# Mutations in an antibody Fv against a YgjP-like metallopeptidase domain

Target, a YgjP-like metallopeptidase domain-containing protein from Bacillota: MHNYTLIRSKRRTISLRIAQNCDVIVRAPLFCSKITIDKFVADHESWIEKHIKIKKNEPSIEELTKEQIKCLKIKAKKELTEKTRIYSEKIGLYPAYVKITSASRRFGSCTQKNGICYSYRLMLYPEKAIDYVVVHELCHLKHKNHQKPFYDLVKMHMPDYKQRDKLLKTATRIP

Starting Fv: VH: QVQLQQPGTDLVKPGASVKLSCKASGYNLTNQYIHWVKQRPGQGLEWIGNIQLDSGDTNQNEKFKNKATLTVDKSSSTAYMHLSSLTSEDSAVYYCAIARFGLKYWGQGTTLTVSS VL: DIVMTQSQKFMSTSVGDRVSVTCKASQNIDDLVAWYQQKPGQSPKALIYSVDLRESGVPDRFTGSGSGTDFTLTISDVQSEDLTEYFCEQIDDDPVTFGGGTKLEIK

Backbone model:
Amino acid sequence: MHNYTLIRSKRRTISLRIAQNCDVIVRAPLFCSKITIDKFVADHESWIEKHIKIKKNEPSIEELTKEQIKCLKIKAKKELTEKTRIYSEKIGLYPAYVKITSASRRFGSCTQKNGICYSYRLMLYPEKAIDYVVVHELCHLKHKNHQKPFYDLVKMHMPDYKQRDKLLKTATRIP
Amino acid sequence: QVQLQQPGTDLVKPGASVKLSCKASGYNLTNQYIHWVKQRPGQGLEWIGNIQLDSGDTNQNEKFKNKATLTVDKSSSTAYMHLSSLTSEDSAVYYCAIARFGLKYWGQGTTLTVSS
Amino acid sequence: DIVMTQSQKFMSTSVGDRVSVTCKASQNIDDLVAWYQQKPGQSPKALIYSVDLRESGVPDRFTGSGSGTDFTLTISDVQSEDLTEYFCEQIDDDPVTFGGGTKLEIK
């Protein structure tokens, strides 16, 4: 049974919430017995475990304000479009378009129609990591999978790509 | 840097078929798509579809699936659009284009006239 | 299909004026809007990519703005060669669709 913070107030129902820091918070009526509250929490253990996991896996985007997100999208559009143009000329592969998205699970993607998408969250990372994502997606214009020919092409244009990829996994998300 | 060459005009009878061509030349044409766009007088531009020069893979506007068939000759870097069962509504200028950060390179267009 | 609407088919202006051509999308397309110029008898020429990114060789008097569903091409200090037709385009979803066009004419 999970430890929980109990808050009693003037209410008729028991409510259960997972705070941002993953604390279990229970709000209960003033005169609700501890036994009833403990049973309620025990009966909802699987819900609690599921939602703690969800909170732990949420990206830092919930810590950004709408204004911060707007600024990141403006920066991403300008910088990622320009970086893509520069690397396109170096590599000889050209996307049909570049789009900035709010995707949280990946930093970039390439469609079968040669569109390239970047998450604005990519701008929170070191420039070497940003450049790797750009080259990675451009190489998808030739190879739409992650097999050996794809990585051979990436390595040809960016020999240190493995070190740059590590930066995406270890770098601070918010400078 | 990239050029798209199209014949200037074509005159055909109603009910016939025609094959319009678009020859691409220039640097770095690998995996590029040729887009086809229709423009009738006094009307806007309509996207017909596209075809990849290397693979022949196509994406097509559902509106034109029974009107237009897109093919490619890899050896000459030439895209073709076959238009069937021609009517006066098919009279238009047909452009080909290549997208590089939007539709940047355009052919001069072929003016198709369907007339008896 | 995403409908791109240019509500003004014709607009009158004078050389030296500032004019704005508008385009409205039937749904949110973020910033995936491009603008094209077309002179009589010629193919379209790309002016603006992704709302506000000017193509190489396009004069500074051409600027783009907007987001979501409402987009604007602004021409400051209009020149005689600018008195032609302008189209918006969306590339957010297939099929690619264009606005109906706006023709700038001498006042």

The site comprised a target helix running through Lys77 and Ser88, the following loop and strand from Gly92 to Lys99, and nearby Gln112 to Asn114 and Leu141. Antibody residues are marked VH or VL and numbered sequentially along each chain; unmarked residues belong to the target. All structures and binding changes were computed, not measured.

## Round 1: VH glycine 102 to threonine, VL leucine 53 to aspartate

VH Gly102, in CDR-H3, hydrogen-bonded backbone to backbone with Ala96, and VL Leu53, in CDR-L2, lay against Lys77 and Thr81. Predicted affinity declined sharply from the starting design. The complex could not be modelled reliably. Threonine may have crowded the backbone pairing, or aspartate removed useful nonpolar contact.

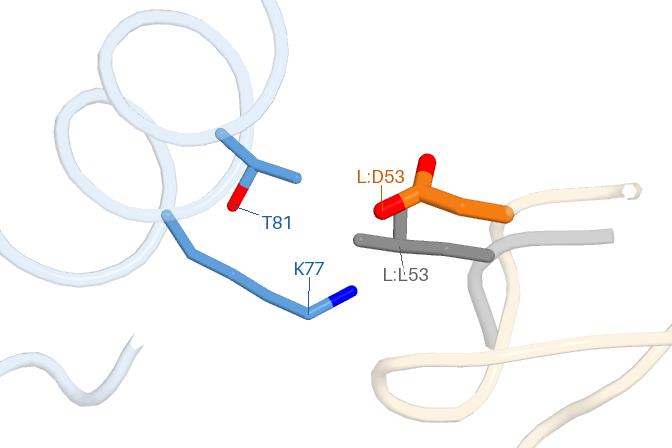
VL leucine 53 to aspartate near Lys77 and Thr81, with the old side chain gray, the new one orange and target residues blue. Dashes in these pictures mark polar contacts in a single prediction; a bond that most other predictions lack is treated as absent in the text.

## Round 2: VH asparagine 28 to arginine

VH Asn28, in CDR-H1, touched Gly92 and hydrogen-bonded to Tyr94. With arginine in place, the target was predicted to be engaged about as well as before. Arginine still touched both residues but bonded to the Glu89 backbone instead, apparently an even trade. The starting design was retained.

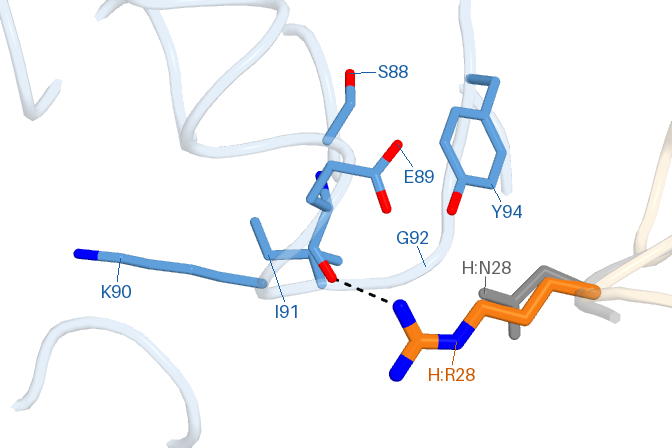
VH asparagine 28 to arginine near Glu89, Gly92 and Tyr94.

## Round 3: VH asparagine 28 to phenylalanine, VH phenylalanine 101 to tryptophan

VH Asn28 bonded to Tyr94, while VH Phe101 nestled among Thr84, Arg85, Pro95 and Val98. Upon mutation, the complex was predicted to form far less readily. No dependable binding geometry emerged. Tryptophan may have been too large for this niche, although the loss of a polar side chain at VH 28 could also have contributed.

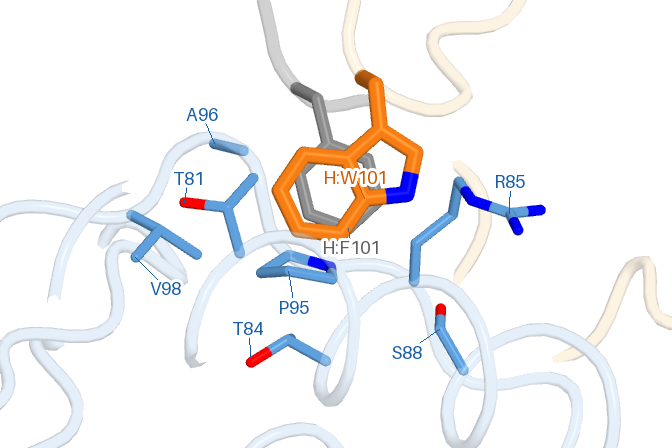
VH phenylalanine 101 to tryptophan among Thr84, Arg85, Pro95 and Val98.

## Round 4: VH arginine 100 to leucine, VL leucine 53 to aspartate

VH Arg100 rested against Tyr94, and VL Leu53 against the helix. The pair greatly weakened predicted binding, and the Fv's placement was again uncertain. Aspartate at VL 53 was shared with round 1, making it a suspect, but it was never tested alone.

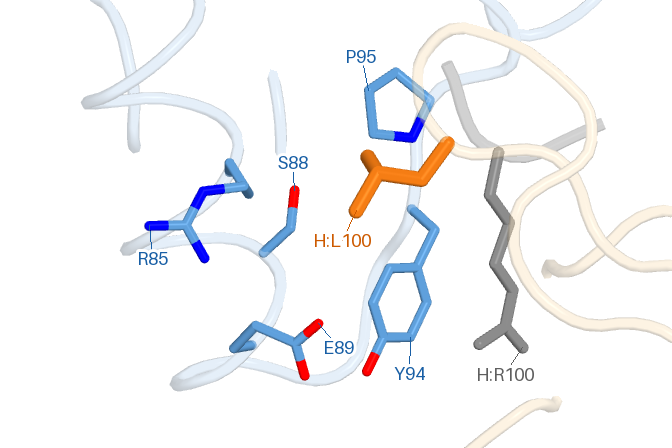
VH arginine 100 to leucine near Tyr94 and Pro95.

## Round 5: VH asparagine 31 to glutamine, VL serine 50 to asparagine

VH Asn31 hydrogen-bonded to Asn114 and the Leu141 backbone, and VL Ser50 bonded through its own backbone to Lys77. The Fv bearing both mutations was predicted to stick better than the starting design, and became the best design so far.

VH Gln31 gave up the Leu141 bond but reached Leu93. VL Asn50 kept the Lys77 bond and added one to the Val98 backbone, as VL Tyr49 switched from that backbone to Arg85. Greater reach at either position could explain the gain.

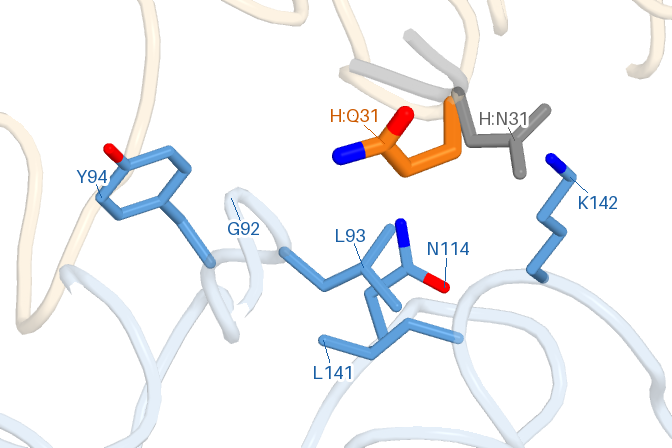
VH asparagine 31 to glutamine near Leu93, Asn114 and Leu141.

## Round 6: VH glutamine 52 to threonine, VL leucine 32 to tryptophan

VH Gln52 only grazed Asn114, while VL Leu32 lay against Tyr97 and Lys99. Predicted affinity fell below that of the best design so far. VH Thr52 made no lasting contact, VL Trp32 exchanged Tyr97 for Ile100, and VL Asp30 lost its salt bridge to Lys99. The bulky ring may have disturbed the fit around that lysine, despite new backbone bonds to it from CDR-L3.

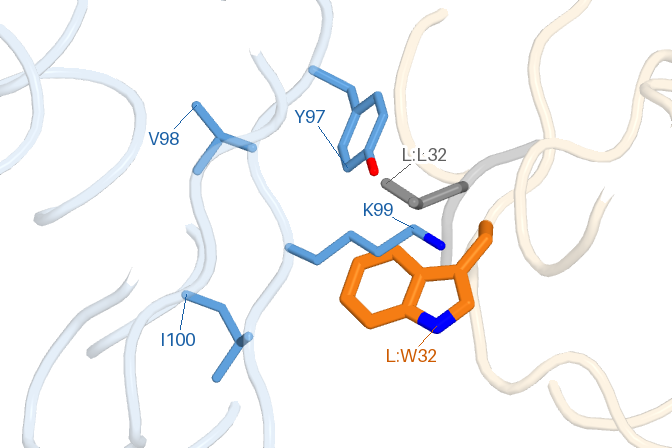
VL leucine 32 to tryptophan near Tyr97, Lys99 and Ile100.

## Round 7: VL aspartate 30 to asparagine, VL leucine 53 to phenylalanine

VL Asp30 formed a salt bridge with Lys99, and VL Leu53 touched Lys77 and Thr81. With these mutations in place, the target was engaged better in the model, and both were carried forward.

VL Asn30 still touched Lys99, without the salt bridge, while VL Phe53 extended its contact to Lys78. An aromatic ring plausibly suited the long nonpolar stems of the helix lysines, though the two effects were not separated.

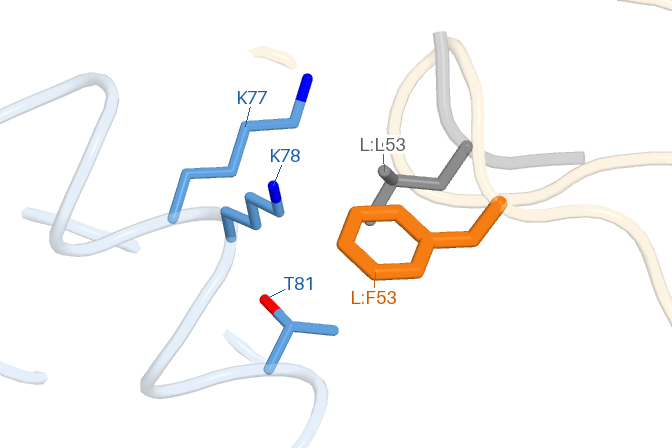
VL leucine 53 to phenylalanine against Lys77, Lys78 and Thr81.

## Round 8: VH glycine 102 to threonine, VL asparagine 30 to aspartate

VH Gly102 paired with the Ala96 backbone, and VL Asn30 touched Lys99. Upon mutation, the modelled complex formed far less readily. The Lys99 salt bridge returned, but VH Thr102 lost steady contact, and CDR-H1 lost bonds to Asn114 and the backbones of Gly92 and Tyr94. Because aspartate at VL 30 had been tolerated earlier, threonine was the likelier cause, perhaps because the pairing left no room for a branched side chain.

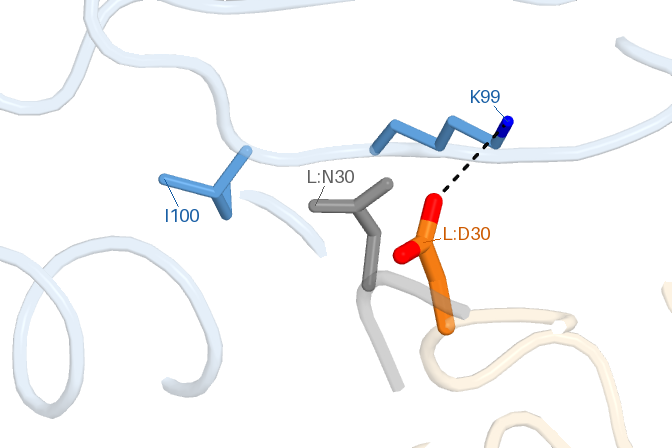
VL asparagine 30 to aspartate near Lys99 and Ile100.

## Round 9: VH phenylalanine 101 to asparagine, VL phenylalanine 53 to tryptophan

VH Phe101 filled its niche, by then also touching Ser88, and VL Phe53 covered Lys77, Lys78 and Thr81. The mutations greatly weakened predicted binding. VH Asn101 kept the backbone bonds to Pro95 and Ala96 but none of the packing. VL Trp53 shifted from Lys77 toward Glu82, and the salt bridge from VL Asp31 to Lys77 disappeared. Either the emptied niche or the displaced ring could have been responsible.

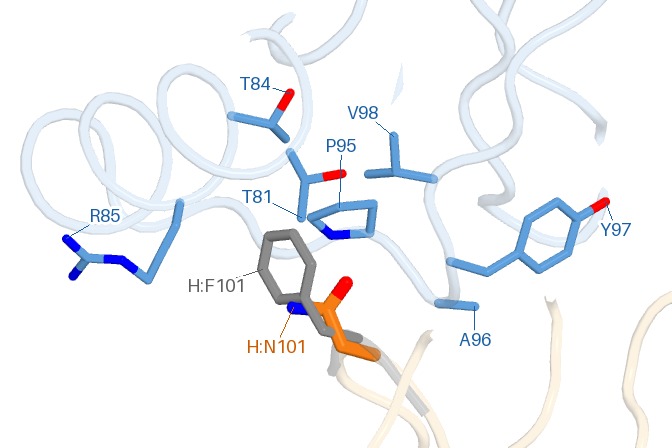
VH phenylalanine 101 to asparagine among Thr84, Arg85, Pro95 and Val98.

## Round 10: VL asparagine 50 to arginine

VL Asn50 bridged Lys77 and the Val98 backbone. The Fv bearing arginine was predicted to stick far worse than the best design so far. Arginine kept the Val98 bond and gained one to Thr81, but no longer bonded to Lys77. These contacts alone did not explain so large a drop; a bulky positive group near Lys77 and Lys99 was probably unfavorable.

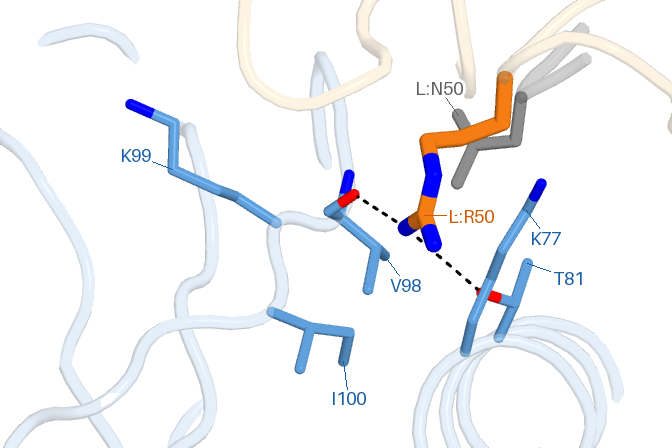
VL asparagine 50 to arginine near Lys77, Thr81, Val98 and Lys99.

## Round 11: VH alanine 99 to serine, VL aspartate 92 to isoleucine

VH Ala99 touched Ala96, and VL Asp92, in CDR-L3, formed a salt bridge with Lys99. Predicted affinity declined. Serine preserved the Ala96 contact, whereas isoleucine could only lean against Lys99, and VH Tyr33 lost contact with Asn114. The missing charge pair was a plausible cause.

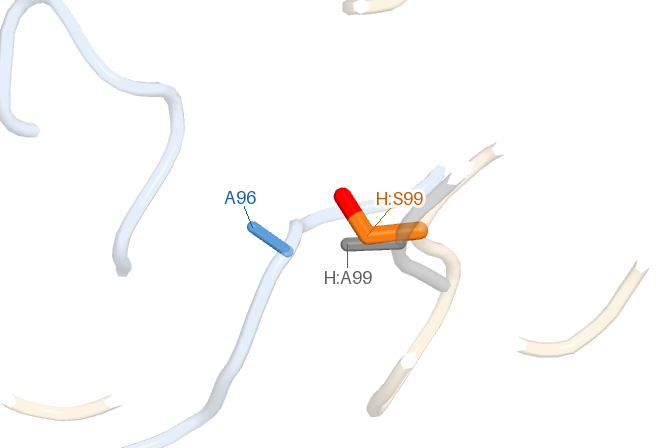
VH alanine 99 to serine beside Ala96.

## Round 12: VH arginine 100 to alanine, VL asparagine 50 to threonine

VH Arg100 lay against Tyr94, and VL Asn50 bonded to Lys77 and Val98. With both replaced, the target was predicted to be engaged about as well as by the best design so far, which was retained. Alanine still touched Tyr94, and threonine touched Lys77 without either hydrogen bond. Neither the long arginine nor those bonds appeared essential.

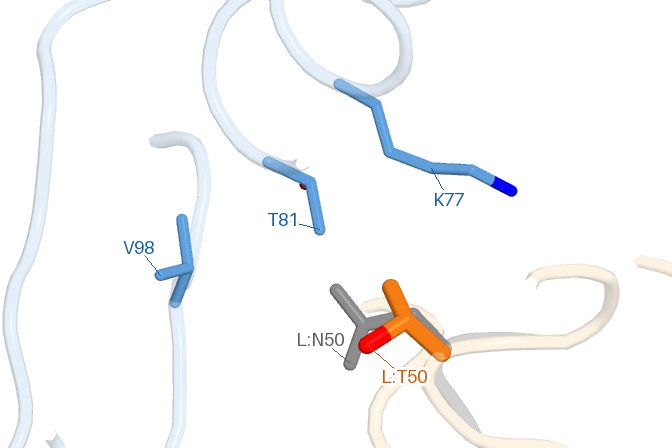
VL asparagine 50 to threonine near Lys77, Thr81 and Val98.

## Round 13: VL aspartate 92 to lysine

VL Asp92 was paired with Lys99. Upon this charge reversal, the complex was predicted to form less readily. The new lysine made no stable contact, as expected between like charges. Together with round 11, this suggested that the salt bridge was worth keeping.

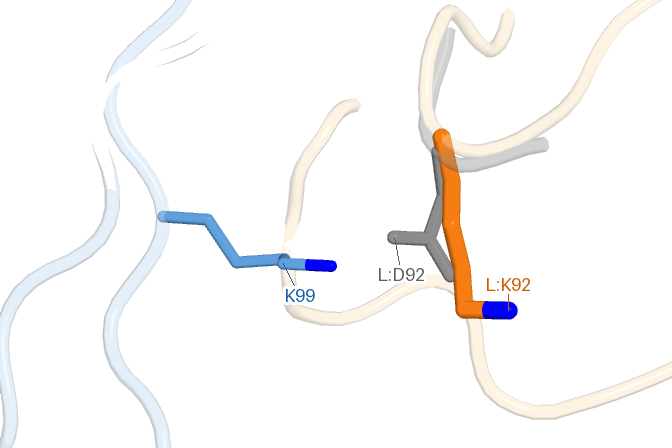
VL aspartate 92 to lysine near Lys99.

## Round 14: VH glutamine 31 to tyrosine

VH Gln31 touched Leu141 and bonded through its backbone to Asn114. Tyrosine strengthened predicted binding and was kept. It retained those contacts, settled against Leu93 and hydrogen-bonded to the Tyr94 backbone. A ring contacting both leucines, with a hydroxyl available for bonding, probably suited this mixed surface.

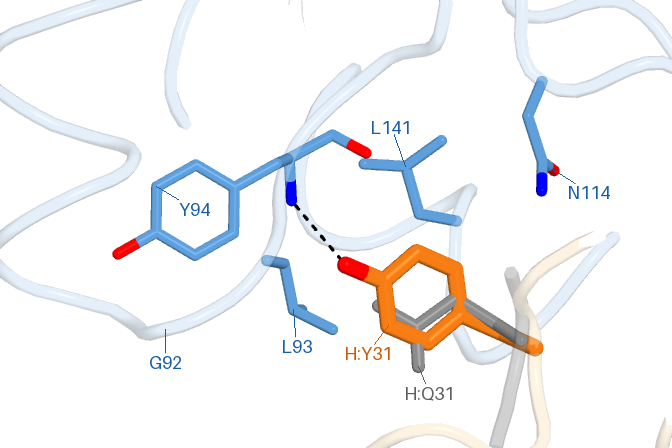
VH glutamine 31 to tyrosine near Leu93, Tyr94, Asn114 and Leu141.

## The final design

The round 14 design was the best overall, with a confidently modelled interface and far better predicted binding than the start. It differed at VH Tyr31 and at VL Asn30, Asn50 and Phe53.

Final Fv: VH: QVQLQQPGTDLVKPGASVKLSCKASGYNLTYQYIHWVKQRPGQGLEWIGNIQLDSGDTNQNEKFKNKATLTVDKSSSTAYMHLSSLTSEDSAVYYCAIARFGLKYWGQGTTLTVSS VL: DIVMTQSQKFMSTSVGDRVSVTCKASQNINDLVAWYQQKPGQSPKALIYNVDFRESGVPDRFTGSGSGTDFTLTISDVQSEDLTEYFCEQIDDDPVTFGGGTKLEIK

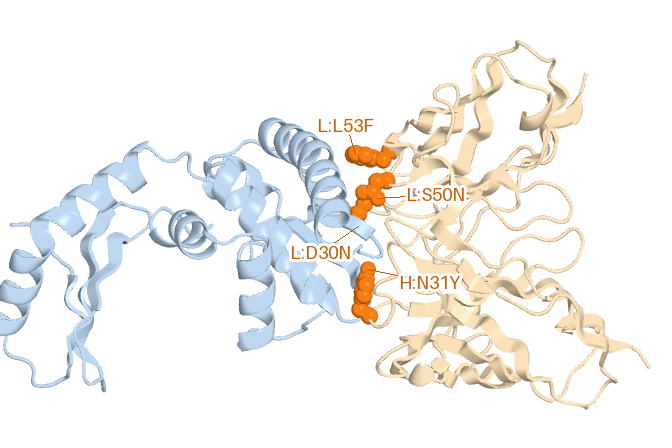
The final complex, with the target pale blue, the Fv pale orange and side chains that differ from the start as orange spheres.

## What the target wants from a binder

The predictions favored a CDR-H3 paired with the backbone of Pro95 and Ala96, with phenylalanine at VH 101 and glycine at VH 102. They also favored tyrosine at VH 31 against Leu93 and Leu141, and phenylalanine at VL 53 along the helix. Of these four positions, only VH 31 was tested alone.

Acidic residues complemented the target's lysines: VL Asp92 met Lys99, while the untested VL Asp31 and Asp52 met Lys77 and VL Asp94 met Lys113. VL 50 suited a small, neutral polar residue, and VH 28, VH 100 and VL 30 tolerated some substitution.

The predictions argued most directly against positive charge at VL 50 and VL 92. Paired mutations also cautioned against threonine at VH 102, aspartate at VL 53, asparagine at VH 101, and tryptophan at VH 101, VL 32 or VL 53.